Interviewer: The target is a metallopeptidase domain-containing protein, and the binder is a 69-residue minibinder.

The target sequence is: MDFPRKLAESDALADVFELVKRAVDAVLGRNRGGLMLALADLGNSPQGFLGAFYPIASNVIVMNKVPLVRIRETNPELYRHYAFYVLLHEYLHALGFVDELACREQARRIAETLFGPEHLVTQVATDFSRFFPSLVFPDAAWQPQELSLEFVPGFDRGSASYFR

The starting binder is: SFREIVLPIIKRVLKILVKIFLGDDEDDEEERKKRKFFVESLGGEIIVDPETGEEEFVVREELLMVSLQ

Structure prediction before any mutation:
């Protein structure tokens, strides 16, 4: 599979996530199903933001909408690279890579293997903060007053929705 | 620390997820056991306010975060 071309052709987060699963399977021979992707406004702060998280033993990856919107507005050419890396990192947690340093190293290795050392996905996986310094936000932390989850179609009904 | 800043929002999201998938009936013992099991599998616990009966989720943060720089 031509991963650089497939990523460049991806549009929806669901498509990026399917490519993440194929990438991990290709390099590690590991996979799982039954995951859902939920989007939420998780706020931000001058110290940074939470990109996503995965509650262990759950079926849900939770991804912050705030950086996605900001990257689309300020650096849209990096949107797919950001989305791929963040989803890859959480998917590795969902597979049982619970140690943060080990998880980041596996993500970097997968990216380098499939995209090469100079591709933007690999550079993001190697030095995330260099590529997204503009995601550091206001002088004071901000948290949403209301919190709602938006589930991304294509993960919740693996046996039903797409005639899969 | 940054983790202390984001933990309240993570707890809010977790509470919503628990209600969606495991129910929120505080008088249904089967639902309470399922919620307790799920939270404990995350390395946390549910604390019940003895006066109100309200559930509070305590979670271990190291298993929940994408790293930020």
């Amino acid at each position: 599979m031509d991963f650089p071309r497939k990523l460049a052709e991806s549009d929806a987060l669901a498509d990026v996530f399917e490519l993440v699963k194929r990438a991990v399977d290709a390099v590690l021979g590991r996979n799982r199903g039954g995951l859902m992707l939920a989007l939420a406004d998780l706020g931000n702060s001058p110290q940074g933001f939470l990109g996503a998280f995965y509650p262990i033993a759950s079926n849900v990856i939770v991804m912050n909408k705030v950086p996605l919107v900001r990257i689309r507005e300020t650096n849209p050419e990096l949107y797919r690279h950001y989305a791929f890396y963040v989803l890859l990192h959480e998917y590795l947690h969902a597979l049982g890579f619970v140690d943060e340093l080990a998880c980041r190293e596996q993500a970097r290795r997968i990216a380098e293997t499939l995209f090469g050392p100079e591709h933007l996905v690999t550079q993001v996986a190697t030095d995330f903060s260099r590529f997204f310094p503009s995601l550091v936000f206001p002088d004071a932390a901000w948290q949403p007053q209301e919190l709602s989850l938006e589930f991304v179609p294509g993960f919740d009904r693996g046996s039903a929705s797409y005639f899969r | 620390s940054f983790r202390e800043i984001v933990l309240p929002i993570i707890k809010r999201v977790l509470k919503i997820l628990v209600k969606i998938f495991l129910g929120d009936d505080e008088d249904d013992e089967e639902e309470r056991k399922k919620r307790k099991f799920f939270v404990e599998s995350l390395g946390g616990e549910i604390i019940v306010d003895p006066e109100t009966g309200e559930e509070e989720f305590v979670v271990r943060e190291e298993l929940l975060m994408v790293s930020l720089q």

Where do they meet?

Designer: The site spans the target's strand from F49 to P55, neighbouring helices and loops, and a hydrophobic patch around L147, L149 and F151. The binder's first helix lies across that patch and target L50 and F53, with its second helix and third strand nearby. Every structure and binding outcome here comes from computation, not experiment. Each design is compared with the parent sequence, meaning the best so far.

Interviewer: Is L63K+S67F predicted to bind worse than the starting sequence?

Designer: No, better, and it becomes the parent sequence. Binder S67 only grazed target H89. F67 nestles among target F49, Y85, V86, H89 and F128, and its backbone hydrogen-bonds with G51 and A52. Binder K63 keeps the old contact with target I56 and adds backbone pairing. Filling a largely aromatic pocket looks important, though the edits share the credit.

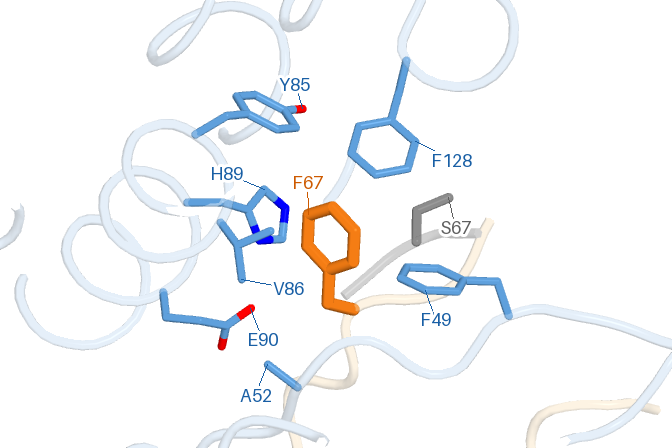
S67F near target F49, Y85, V86, H89 and F128, with the old side chain gray, the new one orange and target residues blue. Here and below, any dashes link polar atoms that lie close in one sampled model; the text goes by what most predictions agree on, which may be fewer bonds.

Interviewer: What is the expected binding outcome of V66F+F67Y?

Designer: Probably diminished binding, so the parent sequence stays. The binder shifts: its Y67 lies outside the pocket, against target F53 and P55, and position 66 moves from target F53 to I56. Either the added hydroxyl or the bulkier neighbour could be dislodging the strand.

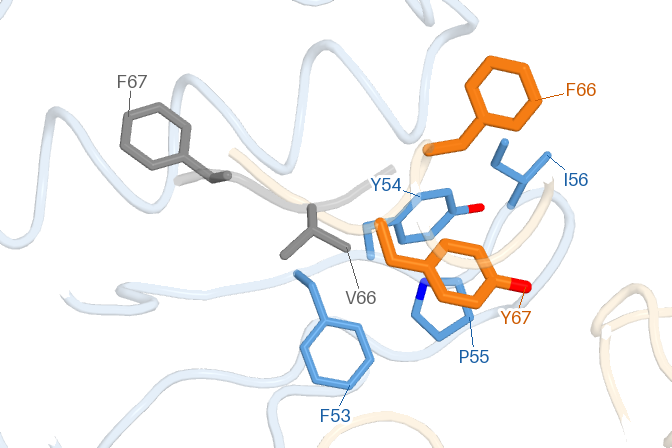
V66F+F67Y near target F53, Y54, P55 and I56, with the old binder laid onto the new pose.

Interviewer: If the binder carried F2L+I5L+V13G, would its predicted binding get stronger?

Designer: No, it would weaken. Binder V13 sat among target F53, V62, L147 and L149, whereas glycine hardly reaches L149 and tends to destabilize helices. Binder L2 keeps only target G48 from the phenylalanine's wider footprint, while L5 leans on target Q47. I suspect the gap at 13, but it isn't isolated.

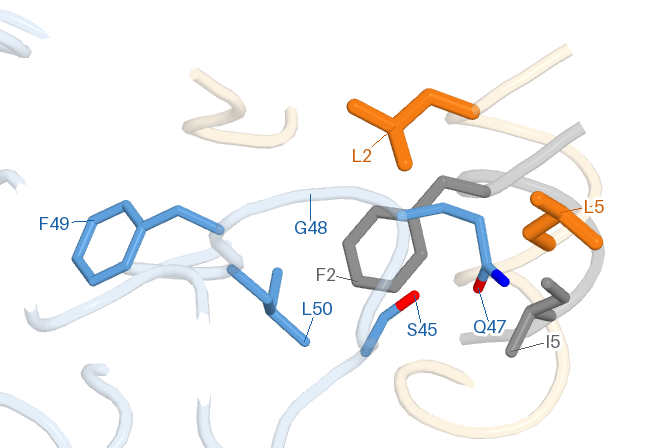
F2L and I5L beside target S45, Q47, G48, F49 and L50.

Interviewer: Is predicted binding diminished in the I10S+F21I+E62I variant?

Designer: Yes, greatly, and no reliable bound structure emerges. In the parent sequence, I10 rests on target F53, F21 on target M36 and F151, and E62 just brushes target I56. Shrinking those hydrophobic helix residues plausibly undermines the interface.

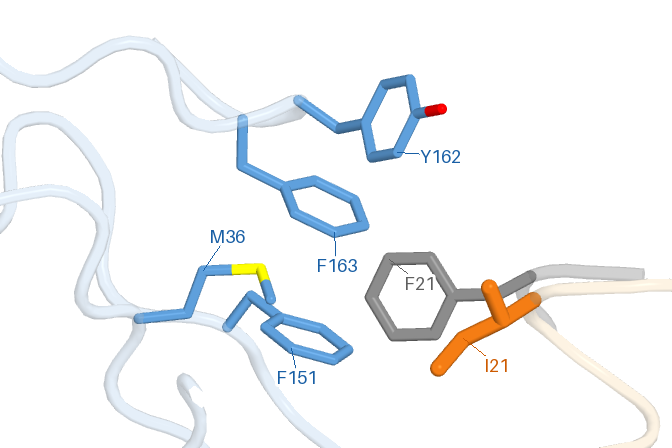
F21I near target M36, F151, Y162 and F163, with the variant laid onto the earlier pose.

Interviewer: How does S41V+K63L+F67S affect predicted affinity?

Designer: It decreases. This undoes the earlier gains: binder S67 leaves the pocket empty, and L63 loses backbone pairing with target I56. A new hydrogen bond from binder V41's backbone to target S58 apparently cannot compensate.

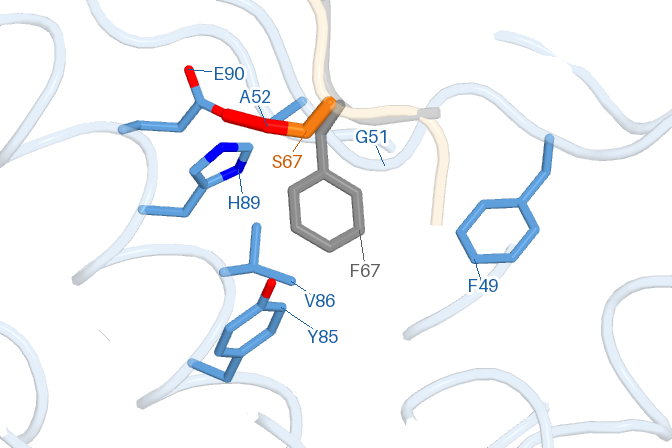
F67S near target F49, G51, A52, Y85, V86, H89 and E90.

Interviewer: Is L64I predicted to bind worse than the parent sequence?

Designer: No, better, and it is carried forward. Binder residue 64 trades contact with target P55 for F53, while small contacts come and go elsewhere. Isoleucine branches close to the backbone and favors strands, which may help seat this segment. As a lone edit, it earns the credit.

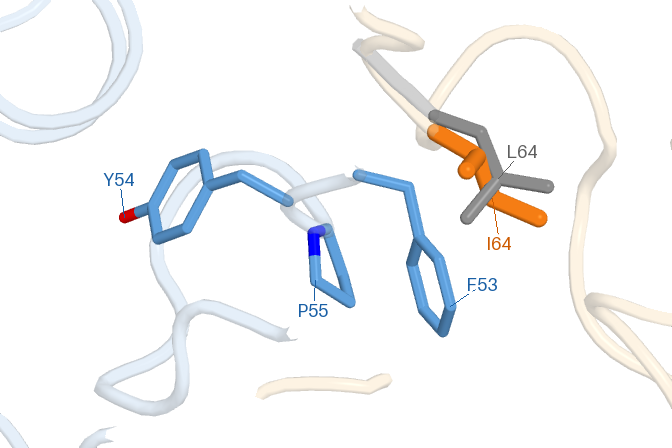
L64I beside target F53, Y54 and P55.

Interviewer: What binding outcome should we expect from S41I+G44A+M65G?

Designer: Probably improved binding, giving a new parent sequence. Binder I41 reaches target A57 as well as S58, and position 44 has no lasting target contact either way. Binder G65 gives up methionine's contacts with target I56, H93 and V98 but keeps backbone pairing with Y54. Removing bulk may let the strand settle, although these edits can't be separated.

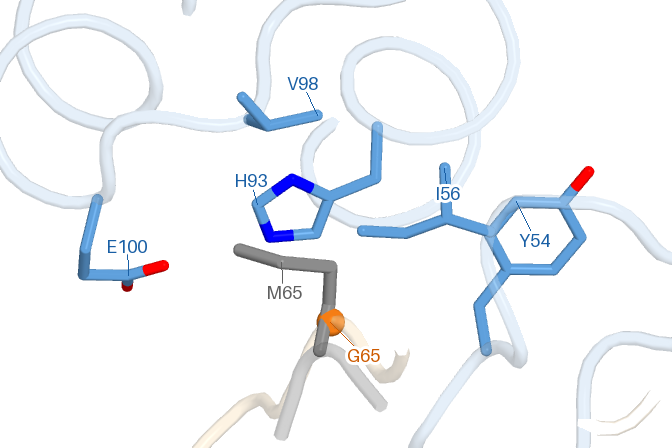
M65G near target Y54, I56, H93, V98 and E100.

Interviewer: Would V13A+L17D make predicted binding stronger?

Designer: No, far weaker, with no trustworthy placement of the binder. Its V13 occupied the hollow around target F53, V62, L147 and L149, and its L17 touched target V60 and L149. Alanine would underfill the hollow, and aspartate would put a charge against a greasy surface.

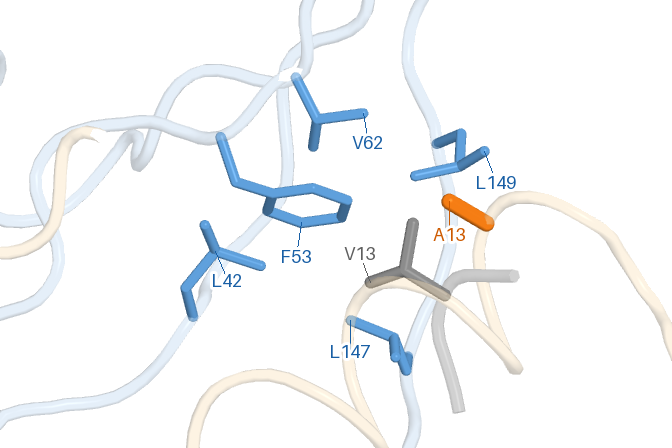
V13A near target L42, F53, V62, L147 and L149, with the variant laid onto the earlier pose.

Interviewer: Does I9S+Q69W diminish predicted binding?

Designer: Yes, it does. Binder S9 hydrogen-bonds to target Q143 and the backbone of L42, but loses isoleucine's contacts with P144 and L147. Binder W69 merely keeps glutamine's partners, target F49 and F128. The polar bonds seem a poor trade for hydrophobic cover.

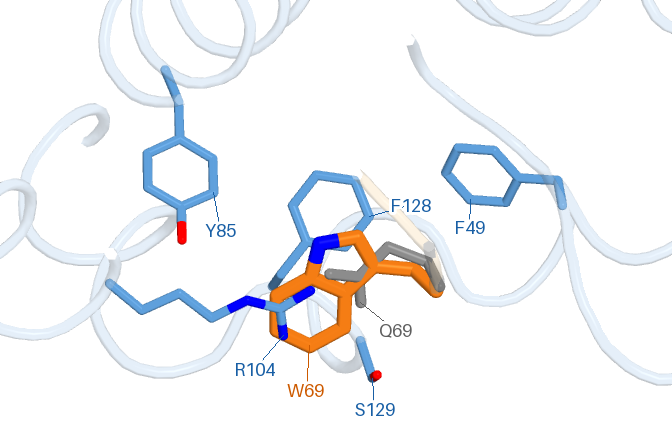
Q69W near target F49, Y85, R104, F128 and S129.

Interviewer: Evaluate the effect of F2N+E61P on predicted affinity.

Designer: Affinity increases, and this becomes the parent sequence. Binder F2 lay against target Q47, G48 and F49; N2 instead hydrogen-bonds to Q47's backbone. Binder I5 now meets target Q47 and G48, and binder I20 meets target F151. Position 61 makes no persistent target contact before or after, but proline might stiffen its loop. Either edit could be responsible.

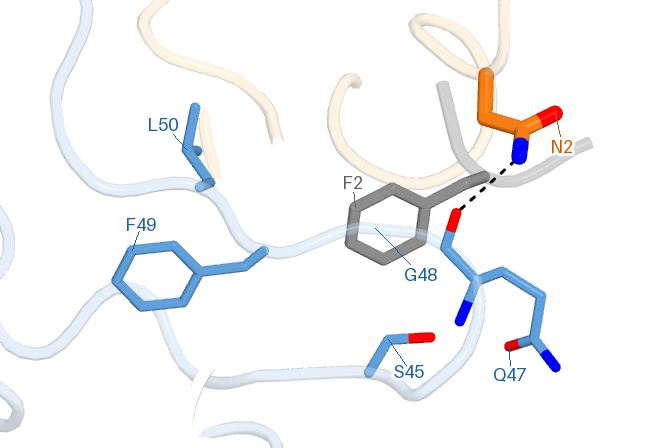
F2N beside target S45, Q47, G48, F49 and L50.

Interviewer: Is I10L+F67L+Q69L expected to bind worse than that parent sequence?

Designer: Yes, worse. Binder L67 still reaches target Y85, V86 and H89, but loses F49, F128 and a backbone hydrogen bond to E90. Binder L10 keeps target F53 but drops L50, while L69 adds target Y82. Leucine seems to fill the pocket less completely than phenylalanine, though the loss at 10 may matter too.

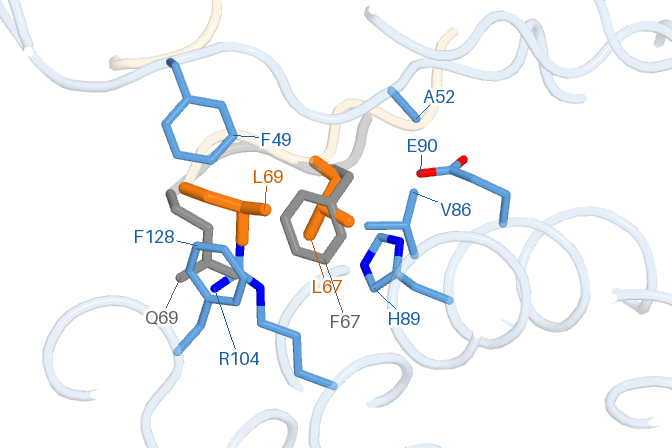
F67L and Q69L near target F49, V86, H89, E90, R104 and F128.

Interviewer: What is the expected outcome of I9Y+R12W?

Designer: Probably much weaker binding. Binder Y9 leaves target L42 and P144 to hydrogen-bond with Q143. Binder W12 touches target P144 and L147, but lacks arginine's hydrogen bonds to the P144 and Q145 backbone. That exposed backbone likely suits a long, flexible donor better than a rigid ring.

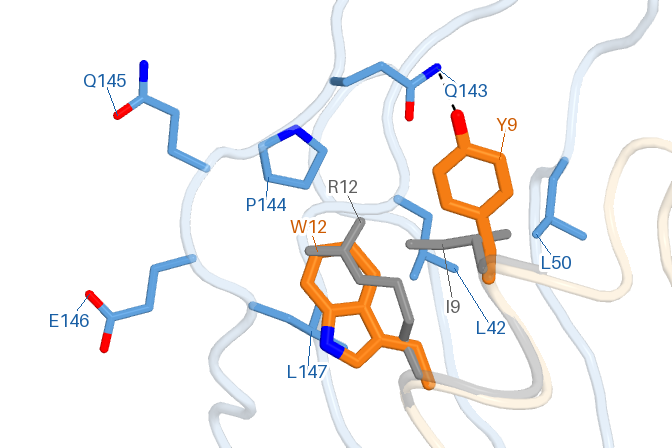
I9Y+R12W near target L42, Q143, P144, Q145 and L147.

Interviewer: If the binder carried I9F+I16A, would modelled binding strengthen?

Designer: No, it would weaken instead. Binder F9 keeps target L42 and P144 and adds Q143. However, binder A16 scarcely reaches target L147 and L149, which isoleucine covered, and binder V13 loses them too. The helix may be lifting off this patch, through the larger ring, the smaller alanine or both.

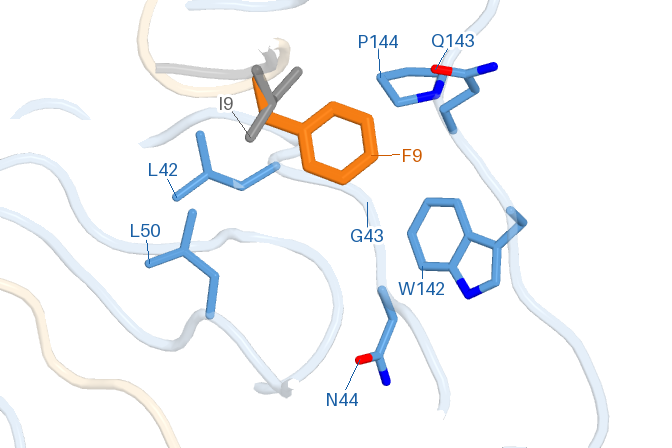
I9F near target L42, L50, W142, Q143 and P144.

Interviewer: Is predicted binding diminished with I9S+R12M+F67Y?

Designer: Yes, severely, and the bound arrangement becomes uncertain. The edits remove the binder's hydrophobic cover of target L42 and P144, take away arginine's hydrogen bonds, and add a hydroxyl to the pocket-filling ring. Their individual costs are unknown.

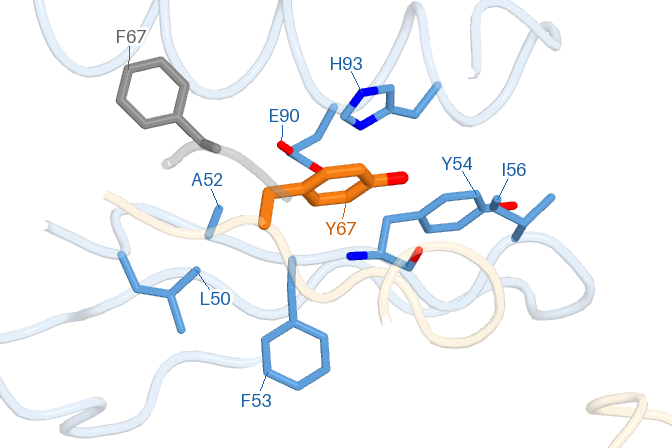
F67Y near target A52, F53, Y54, E90 and H93, with the variant laid onto the earlier pose.

Interviewer: What does G65K do to predicted affinity?

Designer: It decreases sharply. Binder K65 keeps backbone pairing with target Y54, touches I56 and H93, and hydrogen-bonds to V98's backbone. Yet binder V66 loses target L50, and binder F67 loses its bond to target E90. A long side chain here seems to disturb the strand at a cost its new contacts can't repay.

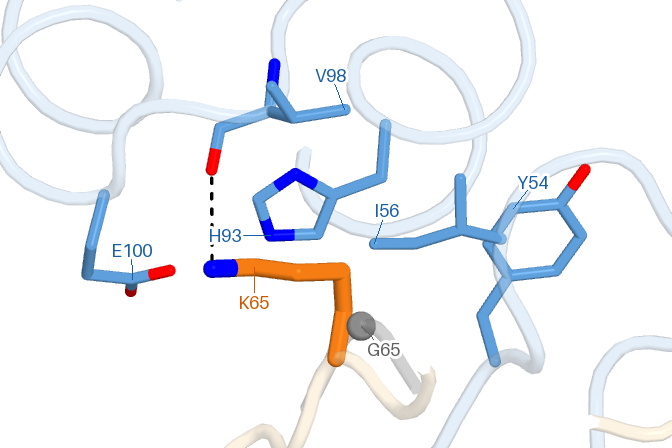
G65K near target Y54, I56, H93, V98 and E100.

Interviewer: Is N2S+G65A predicted to be worse than the parent sequence?

Designer: Yes, worse. Binder S2 preserves the hydrogen bond to target Q47, and A65 adds contact with target Y54 and H93, while binder I5 loses target G48. These contacts explain little. Even a methyl group may crowd position 65, but the serine could also contribute.

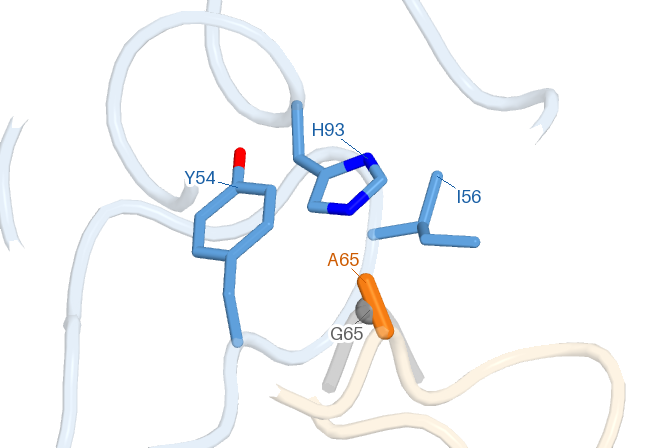
G65A beside target Y54, I56 and H93.

Interviewer: What should we expect from E62V+V66K?

Designer: Probably a large loss of binding, and no dependable complex is predicted. Binder E62 had only a glancing contact with target I56, while binder V66 rested on target L50. Replacing a strand-favoring hydrophobic residue with charged lysine is the likelier cause, though valine at 62 might also upset the loop.

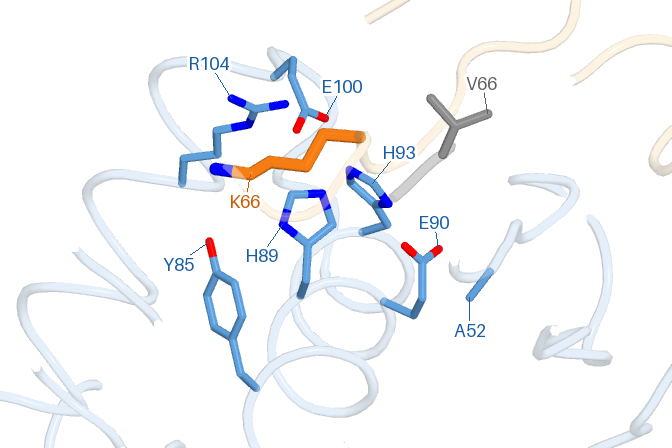
V66K near target Y85, H89, E90, H93, E100 and R104, with the variant laid onto the earlier pose.

Interviewer: Would L68V give stronger predicted binding?

Designer: No, weaker. Binder V68 retains target F49 and L50 and the backbone hydrogen bond to R104, but no longer reaches G48. Binder N2 also loses its bond to target Q47, and binder I5 slips off target G48. Leucine's extra length appears to hold this corner together.

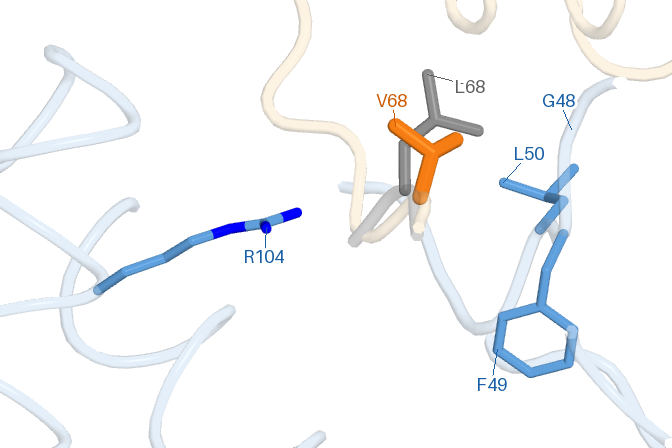
L68V near target G48, F49, L50 and R104.

Interviewer: Is predicted binding diminished in the I41V+I64L variant?

Designer: Yes, greatly. Binder V41 loses target S58 and only skims I56. Binder L64 keeps target P55 but loses F53. That agrees with the earlier gain from L64I alone, although the shorter residue at 41 may add to the damage.

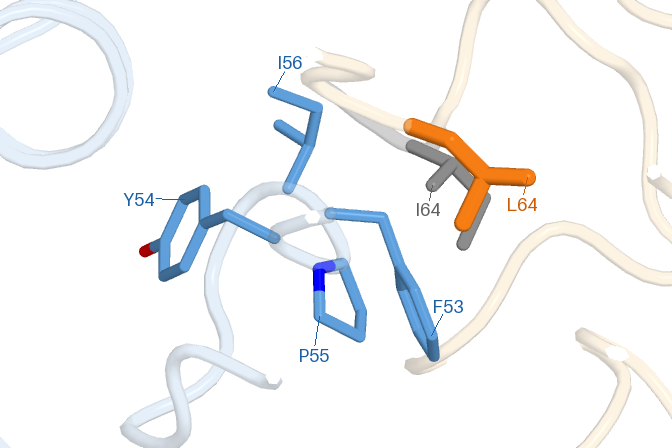
I64L beside target F53, Y54, P55 and I56.

Interviewer: Which design is best overall?

Designer: The one carrying F2N+S41I+G44A+E61P+L63K+L64I+M65G+S67F. It is predicted to bind far better than the start, with a confidently modelled interface.

Its sequence is: SNREIVLPIIKRVLKILVKIFLGDDEDDEEERKKRKFFVEILGAEIIVDPETGEEEFVVRPEKIGVFLQ

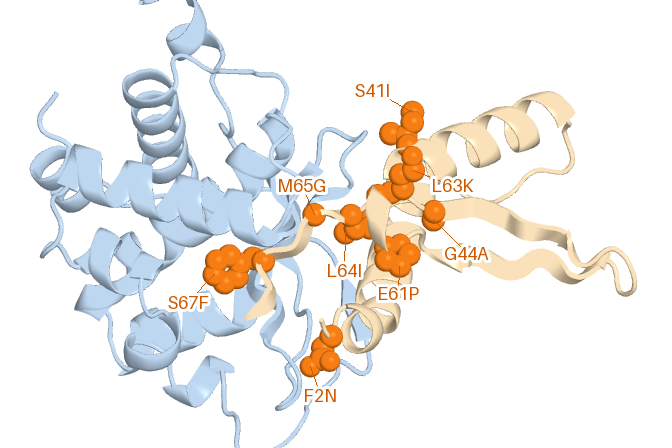
The whole final complex, with the target pale blue, the binder pale orange and side chains that differ from the start as orange spheres.

Interviewer: So what does this target want from a binder?

Designer: The predictions favor a binder strand, residues 63 to 69, that pairs backbones with the target between F49 and I56. It does best with isoleucine at 64 against target F53, glycine at 65, valine at 66, phenylalanine at 67 in the aromatic pocket, and leucine at 68 reaching target G48.

They also favor a continuous hydrophobic face on the binder's first helix, made of I9, I10, V13, I16, L17 and F21, running from target L42 and F53 to L149 and F151. At the edges, binder N2 and R12 supply hydrogen bonds to target backbone, and binder I41 meets target S58.

The predictions discourage shrinking or charging that helix face, adding bulk at 65, shortening 68, or replacing the phenylalanine at 67. The evidence is cleanest at binder positions 64, 65 and 68, where edits appear alone; the other preferences are inferred from combinations.